Biochemist: The target is a bacterial DUF1579 domain-containing protein, possibly just one domain of it: MTDREREFTEQMRNVVLIGNFTIEGRERRDGLPERYEITEVSKLEGDRWRFNARVKYGNVDVTLPVVVPMVWAGDTPMISITDFAIPGLGDEFGARVVFYDNRYAGTWDHGEYGGMMYGTIEPLAGQ

The starting design is a 63-residue minibinder: MSEKEIIKKAIRQFRDEYKEQLEDFKVNGNPDYVGASFWFDMAINAARELQPDDPEVKEVIAQ

Predicted complex (target, then binder):
């Protein structure tokens, strides 16, 4: 692993991403809240990274190894999902999310929907 | 819980959540199913990236 990859791995250990996402073309409010607890991230083969994330969505509360591609703009990491689709399922999904200076920000798209997502990266309190 | 069991659980739970939220969209116009669809897709992707040849995982995906 490179120095920037090692630094990102340490930065993302035992953190929580707290923020909001929007849906364009829908009535805009104060944003829709989102929260992701990340215990660790690790590099896989190629450009793929594993984010071990606790996801609370609707009635679901699970820990899931989220596998995404990442690219780098200099020392700045970015999740870069372009036109992802499960064959035979749903619409294409995309996301471009930068991480810098204890913030995350990006765009998402899924089928006819899309929007922005953003927030802060904070230590998990005590654990 | 093993990674295999975590992934299978996530697929089942997010599939059920997606189906429920899709009905809510059809009845009430609530677009929350978009997020459920994303997490369902991420659970499927985890299976394909981390457990690509496991027959139990393949079976859960096919449901």
């Amino acid at each position: 692993m490179t120095d920037r990859e090692r630094e990102f791995t340490e930065q993302m250990r035992n953190v929580v991403l707290i923020g909001n996402f929007t849906i364009e073309g829908r009535e805009r409010r104060d944003g829709l809240p989102e929260r992701y607890e990340i215990t660790e991230v690790s590099k896989l083969e190629g450009d793929r990274w594993r984010f071990n994330a606790r996801v609370k969505y609707g009635n679901v509360d699970v820990t899931l190894p989220v596998v995404v591609p990442m690219v780098w703009a200099g020392d700045t990491p970015m999740i870069s999902i372009t036109d992802f689709a499960i064959p035979g399922l749903g619409d294409e999904f995309g996301a471009r999310v930068v991480f810098y200076d204890n913030r995350y920000a990006g765009t998402w798209d899924h089928g006819e929907y899309g929007g922005m997502m953003y927030g802060t990266i904070e230590p998990l309190a005590g654990q | 819980m093993s990674e295999k069991e975590i992934i299978k659980k996530a697929i089942r739970q997010f599939r059920d959540e997606y189906k429920e939220q899709l009905e809510d969209f059809k009845v009430n116009g609530n677009p929350d199913y978009v997020g459920a669809s994303f997490w369902f897709d991420m659970a499927i992707n985890a299976a394909r990236e981390l457990q690509p040849d496991d027959p139990e995982v393949k079976e859960v995906i096919a449901q």

Where does it sit?

Structural biologist: Every structure and binding outcome here is computed, and none is measured. The binder lays two helices across the target's strands and nearby loops. In helix 1, Phe14 meets target Val55, Val60 and Val62. In helix 2, Trp39 rests against target Tyr36, Val55, Tyr57 and Leu64, while Phe38, Phe40 and Ile44 meet target Phe93, Leu89 and Ile86, respectively. Binder Glu3 and Glu49 form salt bridges with target Arg50 and Arg48.

Biochemist: If the binder gets phenylalanine in place of Glu17, valine in place of Tyr33 and glutamine in place of Asn45, should we expect improvement?

Structural biologist: No, expect a decline. Glu17 and Asn45 donate or accept hydrogen bonds at the backbone of target Asn59 and Val67, and both bonds disappear, although the new side chains still touch the target. Tyr33 only grazes it to begin with. The lost bonds may matter, but the replacements cannot be separated.

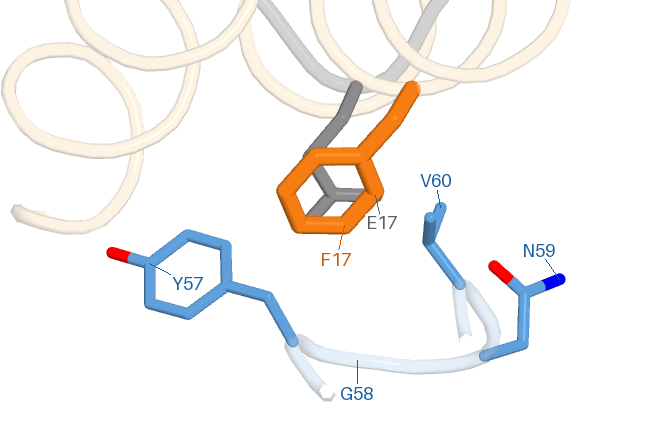
Phenylalanine in place of Glu17, with the old side chain gray, the new one orange and target Tyr57, Gly58, Asn59 and Val60 blue. Throughout, dashed lines are the polar contacts of just the one model drawn; the text follows the consensus of the predictions, so the two can differ.

Biochemist: What is the impact of alanine in place of Phe38, phenylalanine in place of Ala43 and leucine in place of Glu49?

Structural biologist: Predicted binding strength falls sharply. No reliable binding arrangement emerges, so I can only infer from the old contacts. The design removes a ring from target Phe93, adds bulk beside target Leu64 and takes away the charge paired with target Arg48.

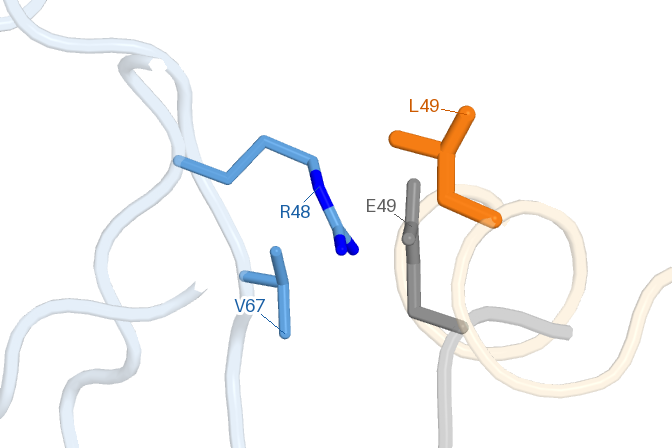
Leucine in place of Glu49, with target Arg48 and Val67.

Biochemist: How would you classify glutamine in place of Ile6, serine in place of Glu17 and serine in place of Trp39: enhancing, neutral or detrimental?

Structural biologist: Strongly detrimental to predicted affinity. Ser39 hardly reaches target Val55 and Tyr57, Ser17 lacks the bond to target Asn59, and the binder shifts. Position 6 is marginal either way. Uncovering the hydrophobic patch beneath the tryptophan is a plausible cause.

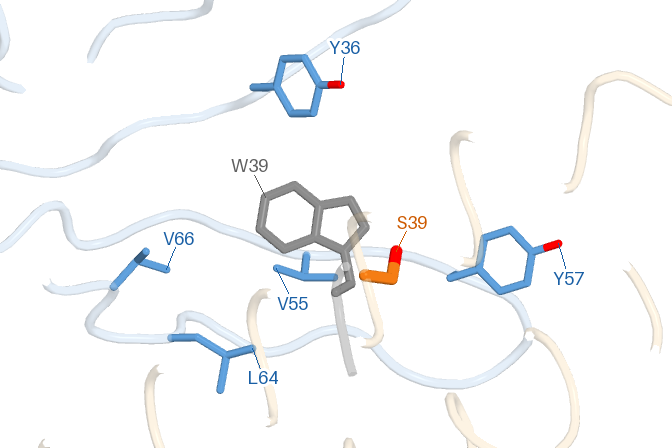
Serine in place of Trp39, with target Tyr36, Val55, Tyr57 and Leu64.

Biochemist: Would valine in place of Glu17, alone, disrupt binding?

Structural biologist: No, modelled binding looks undisturbed. Val17 leans on target Tyr57 instead of bonding to target Asn59, and binder Gln21 gains a hydrogen bond to that tyrosine. The original bond seems dispensable or compensated. The starting design remains the running best.

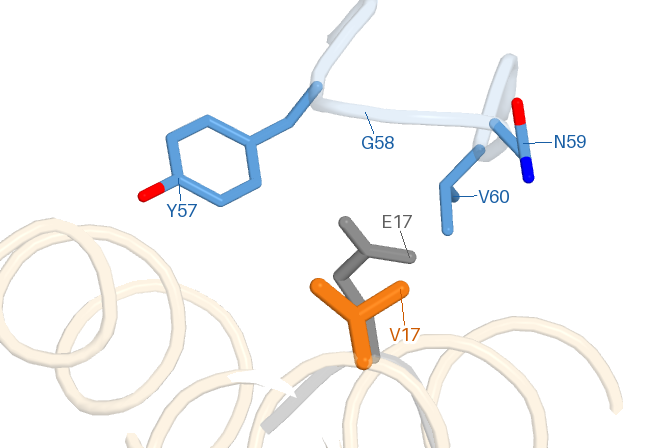
Valine in place of Glu17, with target Tyr57 through Val60.

Biochemist: Does the binder stick better with leucine in place of Phe14, leucine in place of Val34 and arginine in place of Glu49?

Structural biologist: No, predicted binding is much worse. Leu14 keeps target Val60 but loses Val55 and Val62, and Leu34 keeps target Tyr113 but loses Trp108 and His110. Arg49 puts a positive charge near target Arg48, probably turning attraction into repulsion.

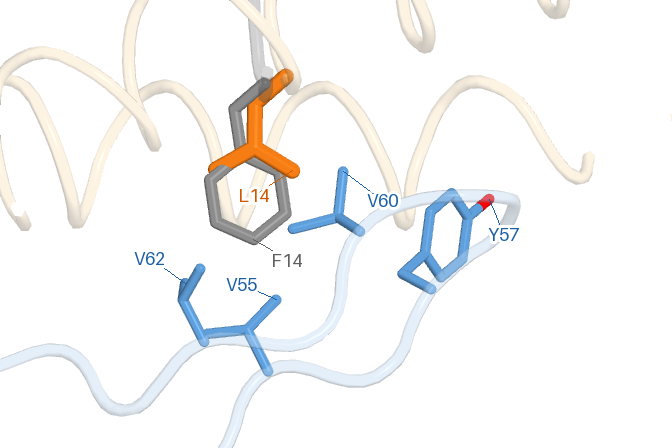
Leucine in place of Phe14, with target Val55, Tyr57, Val60 and Val62.

Biochemist: Should we expect a gain from tyrosine in place of Phe38, glycine in place of Ala43 and arginine in place of Glu49?

Structural biologist: No, expect a steep decline. The binder cannot be placed with confidence, so its new contacts are unknown. Glycine may loosen helix 2, the added hydroxyl may fit poorly beside target Phe93, and arginine cannot keep the salt bridge.

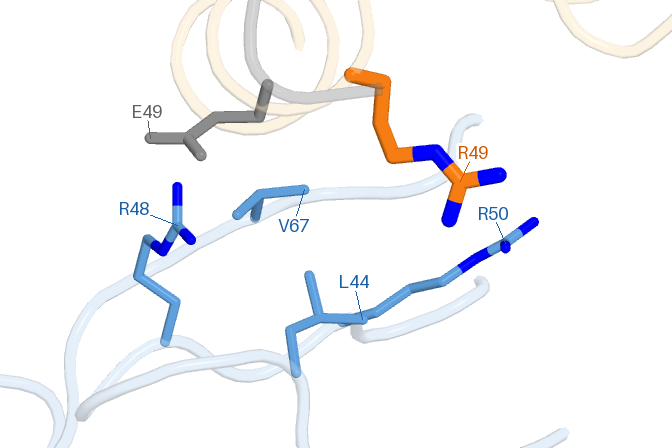
Arginine in place of Glu49, overlaid on the earlier design's pose, with target Leu44, Arg48, Arg50 and Val67.

Biochemist: What happens with tyrosine in place of Glu17, histidine in place of Ser37 and alanine in place of Asp41?

Structural biologist: Predicted binding strength increases. On helix 2, Ser37 only brushes target His110, whereas His37 hydrogen-bonds to it and to the backbone of target Leu89, also nestling against target Gly90 and Phe93. Ala41 offers that phenylalanine a methyl group in place of a charge, and Tyr17 lies along target Tyr57, Gly58 and Val60. Histidine's reach and polar ring look well suited here, though its share is not isolated. All three replacements enter the running best.

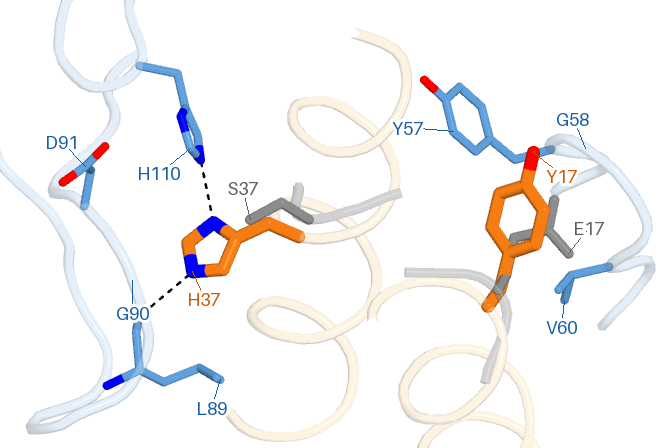
Tyrosine in place of Glu17 and histidine in place of Ser37, with target Tyr57, Val60, Leu89 and His110.

Biochemist: On that design, is histidine in place of Trp39 enhancing, neutral or detrimental?

Structural biologist: Neutral, by prediction. The smaller ring gives up target Val55 and Leu64 but stays against target Tyr57 and hydrogen-bonds to target Tyr36, which may offset the lost packing. Trp39 stays.

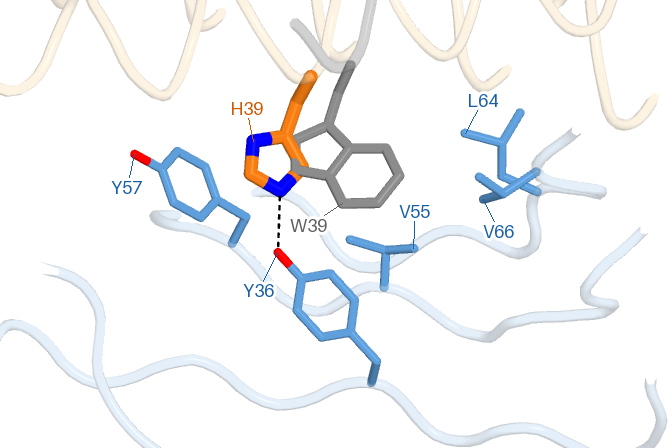
Histidine in place of Trp39, with target Tyr36, Val55, Tyr57 and Leu64.

Biochemist: Would tryptophan in place of Ala36 disrupt binding?

Structural biologist: Yes, predicted binding is badly disrupted. Ala36, early in helix 2, scarcely meets target Tyr57. Trp36 presses against target Tyr57 and Gly58, while binder Tyr17 loses those same partners. The large ring apparently competes with another part of the binder for space.

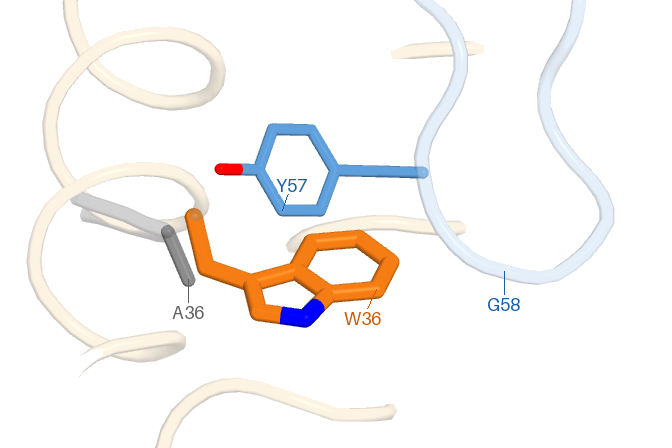
Tryptophan in place of Ala36, with target Tyr57 and Gly58.

Biochemist: Does it hold better with glutamate in place of Asp32, alanine in place of His37 and serine in place of Ala46?

Structural biologist: No, computed binding is far worse. Glu32 reaches target Tyr57 and Ser46 bonds to the backbone of target Pro65, but Ala37 loses histidine's hydrogen bonds and packing around target Leu89 and His110. That loss may outweigh the additions.

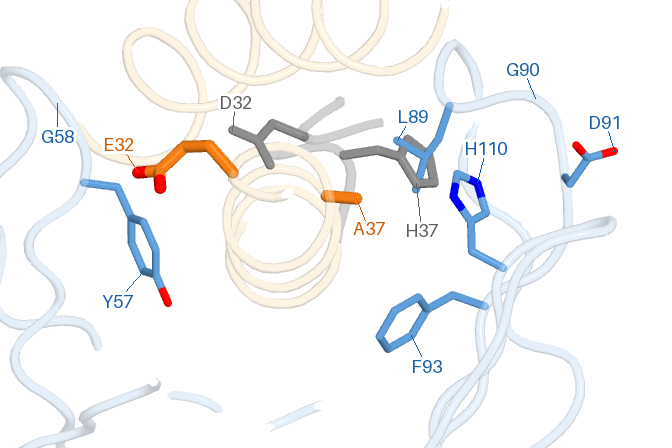
Alanine in place of His37 and glutamate in place of Asp32, with target Tyr57, Leu89, Phe93 and His110.

Biochemist: If we introduce valine in place of Ile44, should the binder improve?

Structural biologist: No, expect no meaningful change. Val44 keeps the contact with target Ile86 and also meets target Leu89, so either branched hydrophobic side chain seems to suit this loop. The running best keeps Ile44.

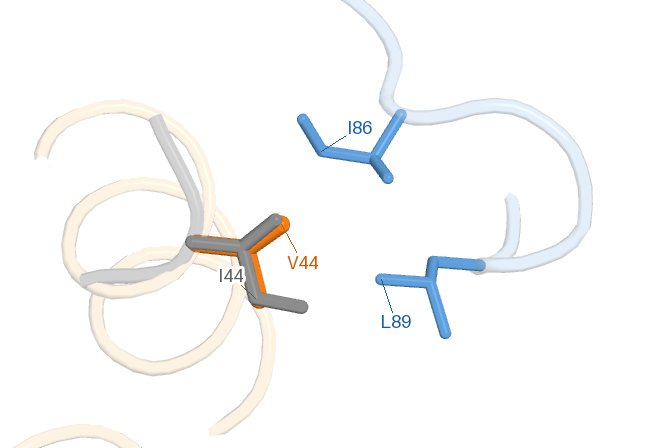
Valine in place of Ile44, with target Ile86 and Leu89.

Biochemist: What is the impact of glutamine in place of Phe14?

Structural biologist: Predicted binding strength increases. Gln14 retains only Val62 among the target valines, but binder Gln13 gains a hydrogen bond to the backbone of target Asp61, and the backbone of binder Gly35 bonds to target Tyr57. The residue's own contacts do not explain the gain; perhaps removing the ring lets its neighbors settle. Gln14 joins the running best.

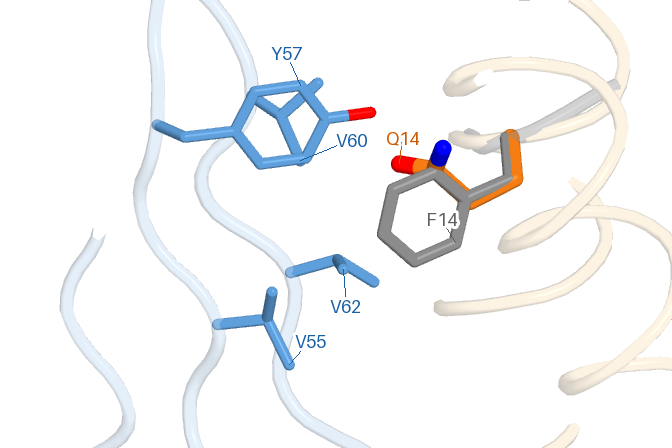
Glutamine in place of Phe14, with target Val55, Tyr57, Val60 and Val62.

Biochemist: How do you classify phenylalanine in place of Trp39, tryptophan in place of Ala46 and phenylalanine in place of the binder's Arg48?

Structural biologist: As severely detrimental in the prediction, with no trustworthy arrangement to inspect. In the running best, Ala46 sits against target Pro65, where tryptophan may not fit. The other replacements could disturb Trp39's broad footprint and binder Arg48's contact with target Ile86.

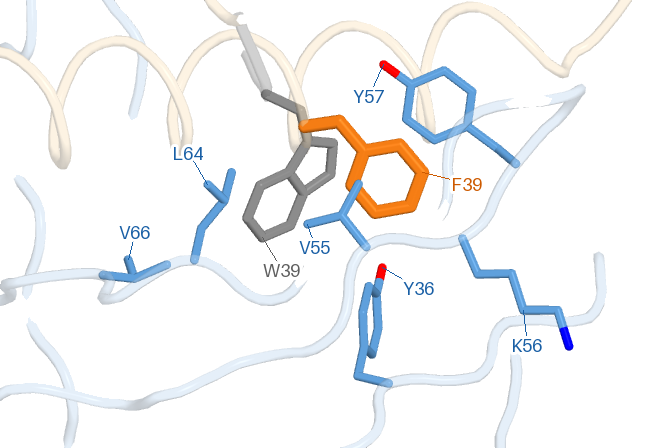
Phenylalanine in place of Trp39, with target Tyr36, Val55, Tyr57 and Leu64.

Biochemist: Would glutamate in place of Asp32, histidine in place of Trp39 and serine in place of Ala46 disrupt binding?

Structural biologist: Yes, modelled binding weakens. His39 bonds to target Tyr36 and Ser46 to the backbone of target Val67, while Glu32 makes only glancing contact. However, position 39 lets go of target Val55, Leu64 and Val66, and binder Gln13 loses its bond to target Asp61. The new polar contacts apparently fail to compensate.

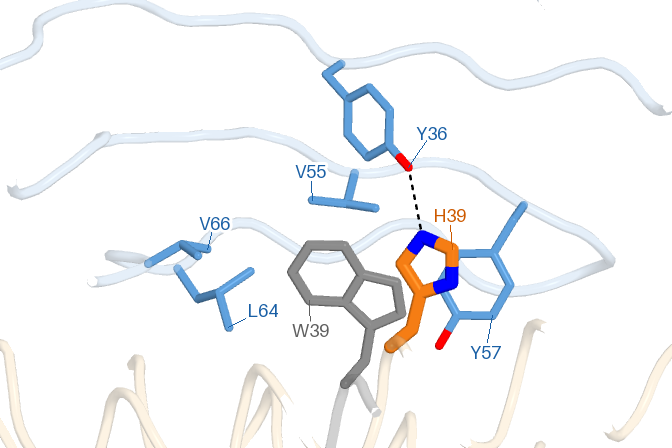
Histidine in place of Trp39, with target Tyr36, Val55, Tyr57, Leu64 and Val66.

Biochemist: Does alanine in place of Phe40 make the binder stick better?

Structural biologist: No, it makes predicted binding worse. Phe40 rests on target Leu89, which alanine can hardly reach, and binder Gln13 and Gln14 slip off target Val62. With nothing else replaced, this suggests the ring helps seat the binder against the loop.

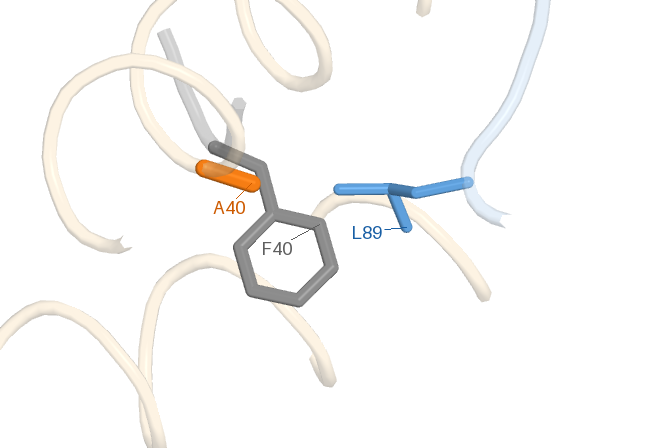
Alanine in place of Phe40, with target Leu89.

Biochemist: Should we expect improvement from tyrosine in place of Pro31, glutamate in place of Asp32 and histidine in place of Trp39?

Structural biologist: No, expect a large decline. Pro31, in the loop before helix 2, touches target Arg26 and Tyr113. Tyr31 hydrogen-bonds to the arginine but leaves the tyrosine. Glu32 adds little, and His39 loses target Leu64 and Val66. Since His39 alone is neutral in an earlier design, losing proline's rigidity may contribute, as may the combination.

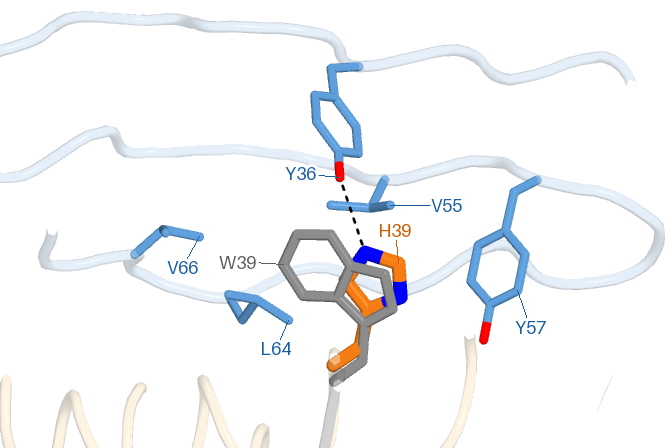
Histidine in place of Trp39, with target Tyr36, Val55, Tyr57, Leu64 and Val66.

Biochemist: What is the effect of glutamate in place of Tyr17, alanine in place of His37 and methionine in place of Glu49?

Structural biologist: Computed binding strength drops greatly. Glu17 trades target Asn59 and Val60 for Tyr57. Ala37 touches target Phe93 but lacks histidine's hydrogen bonds, and Met49 keeps target Val67 without the salt bridge. Nonpolar contact seems a poor substitute for those polar interactions.

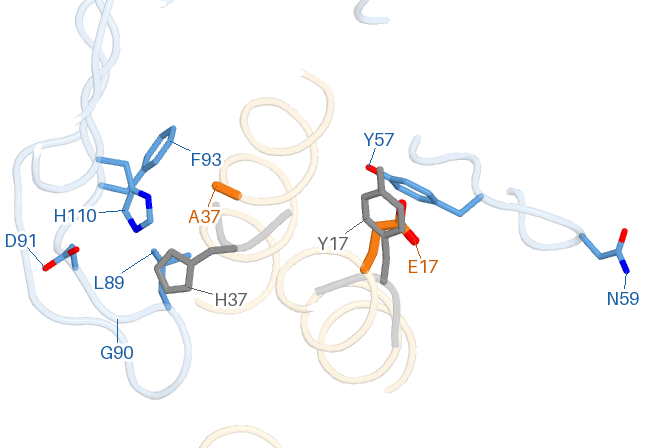
Alanine in place of His37 and glutamate in place of Tyr17, with target Tyr57, Asn59, Leu89, Phe93 and His110.

Biochemist: Which design is best overall?

Structural biologist: The one with glutamine in place of Phe14, tyrosine in place of Glu17, histidine in place of Ser37 and alanine in place of Asp41. It is predicted to bind far better than the start, with a confidently modelled interface: MSEKEIIKKAIRQQRDYYKEQLEDFKVNGNPDYVGAHFWFAMAINAARELQPDDPEVKEVIAQ

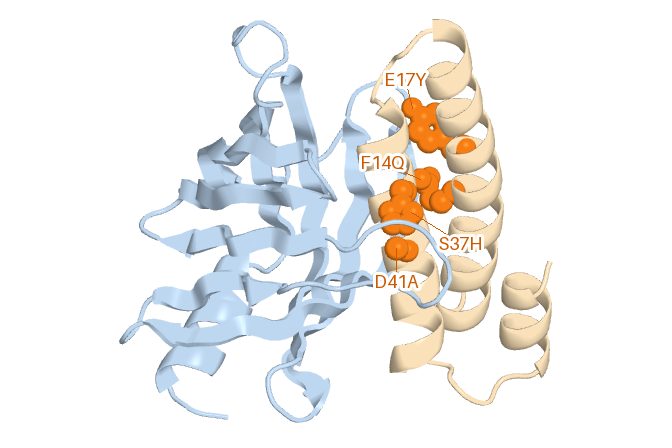
The whole final complex, with the target pale blue, the binder pale orange and side chains that differ from the start as orange spheres.

Biochemist: So what does this target want from a binder?

Structural biologist: The predictions favor a largely hydrophobic helix 2: a ring at binder position 39 against target Tyr57, Phe40 on target Leu89, and isoleucine or valine at 44 on target Ile86. Tryptophan is the safer choice at 39, since histidine is tolerated alone but appears in weaker combinations. The favored designs also have His37 bonding to target Leu89 and His110, Ala41 beside target Phe93, and Glu49 paired with target Arg48, though that evidence comes from grouped replacements. On helix 1, glutamine is favored over phenylalanine at 14, while 17 tolerates some variety.

The predictions argue against tryptophan at binder position 36 and alanine at 40. Less directly, they disfavor bulk at 43 or 46, very small side chains at 37 or 39, and losing or reversing the negative charge at 49.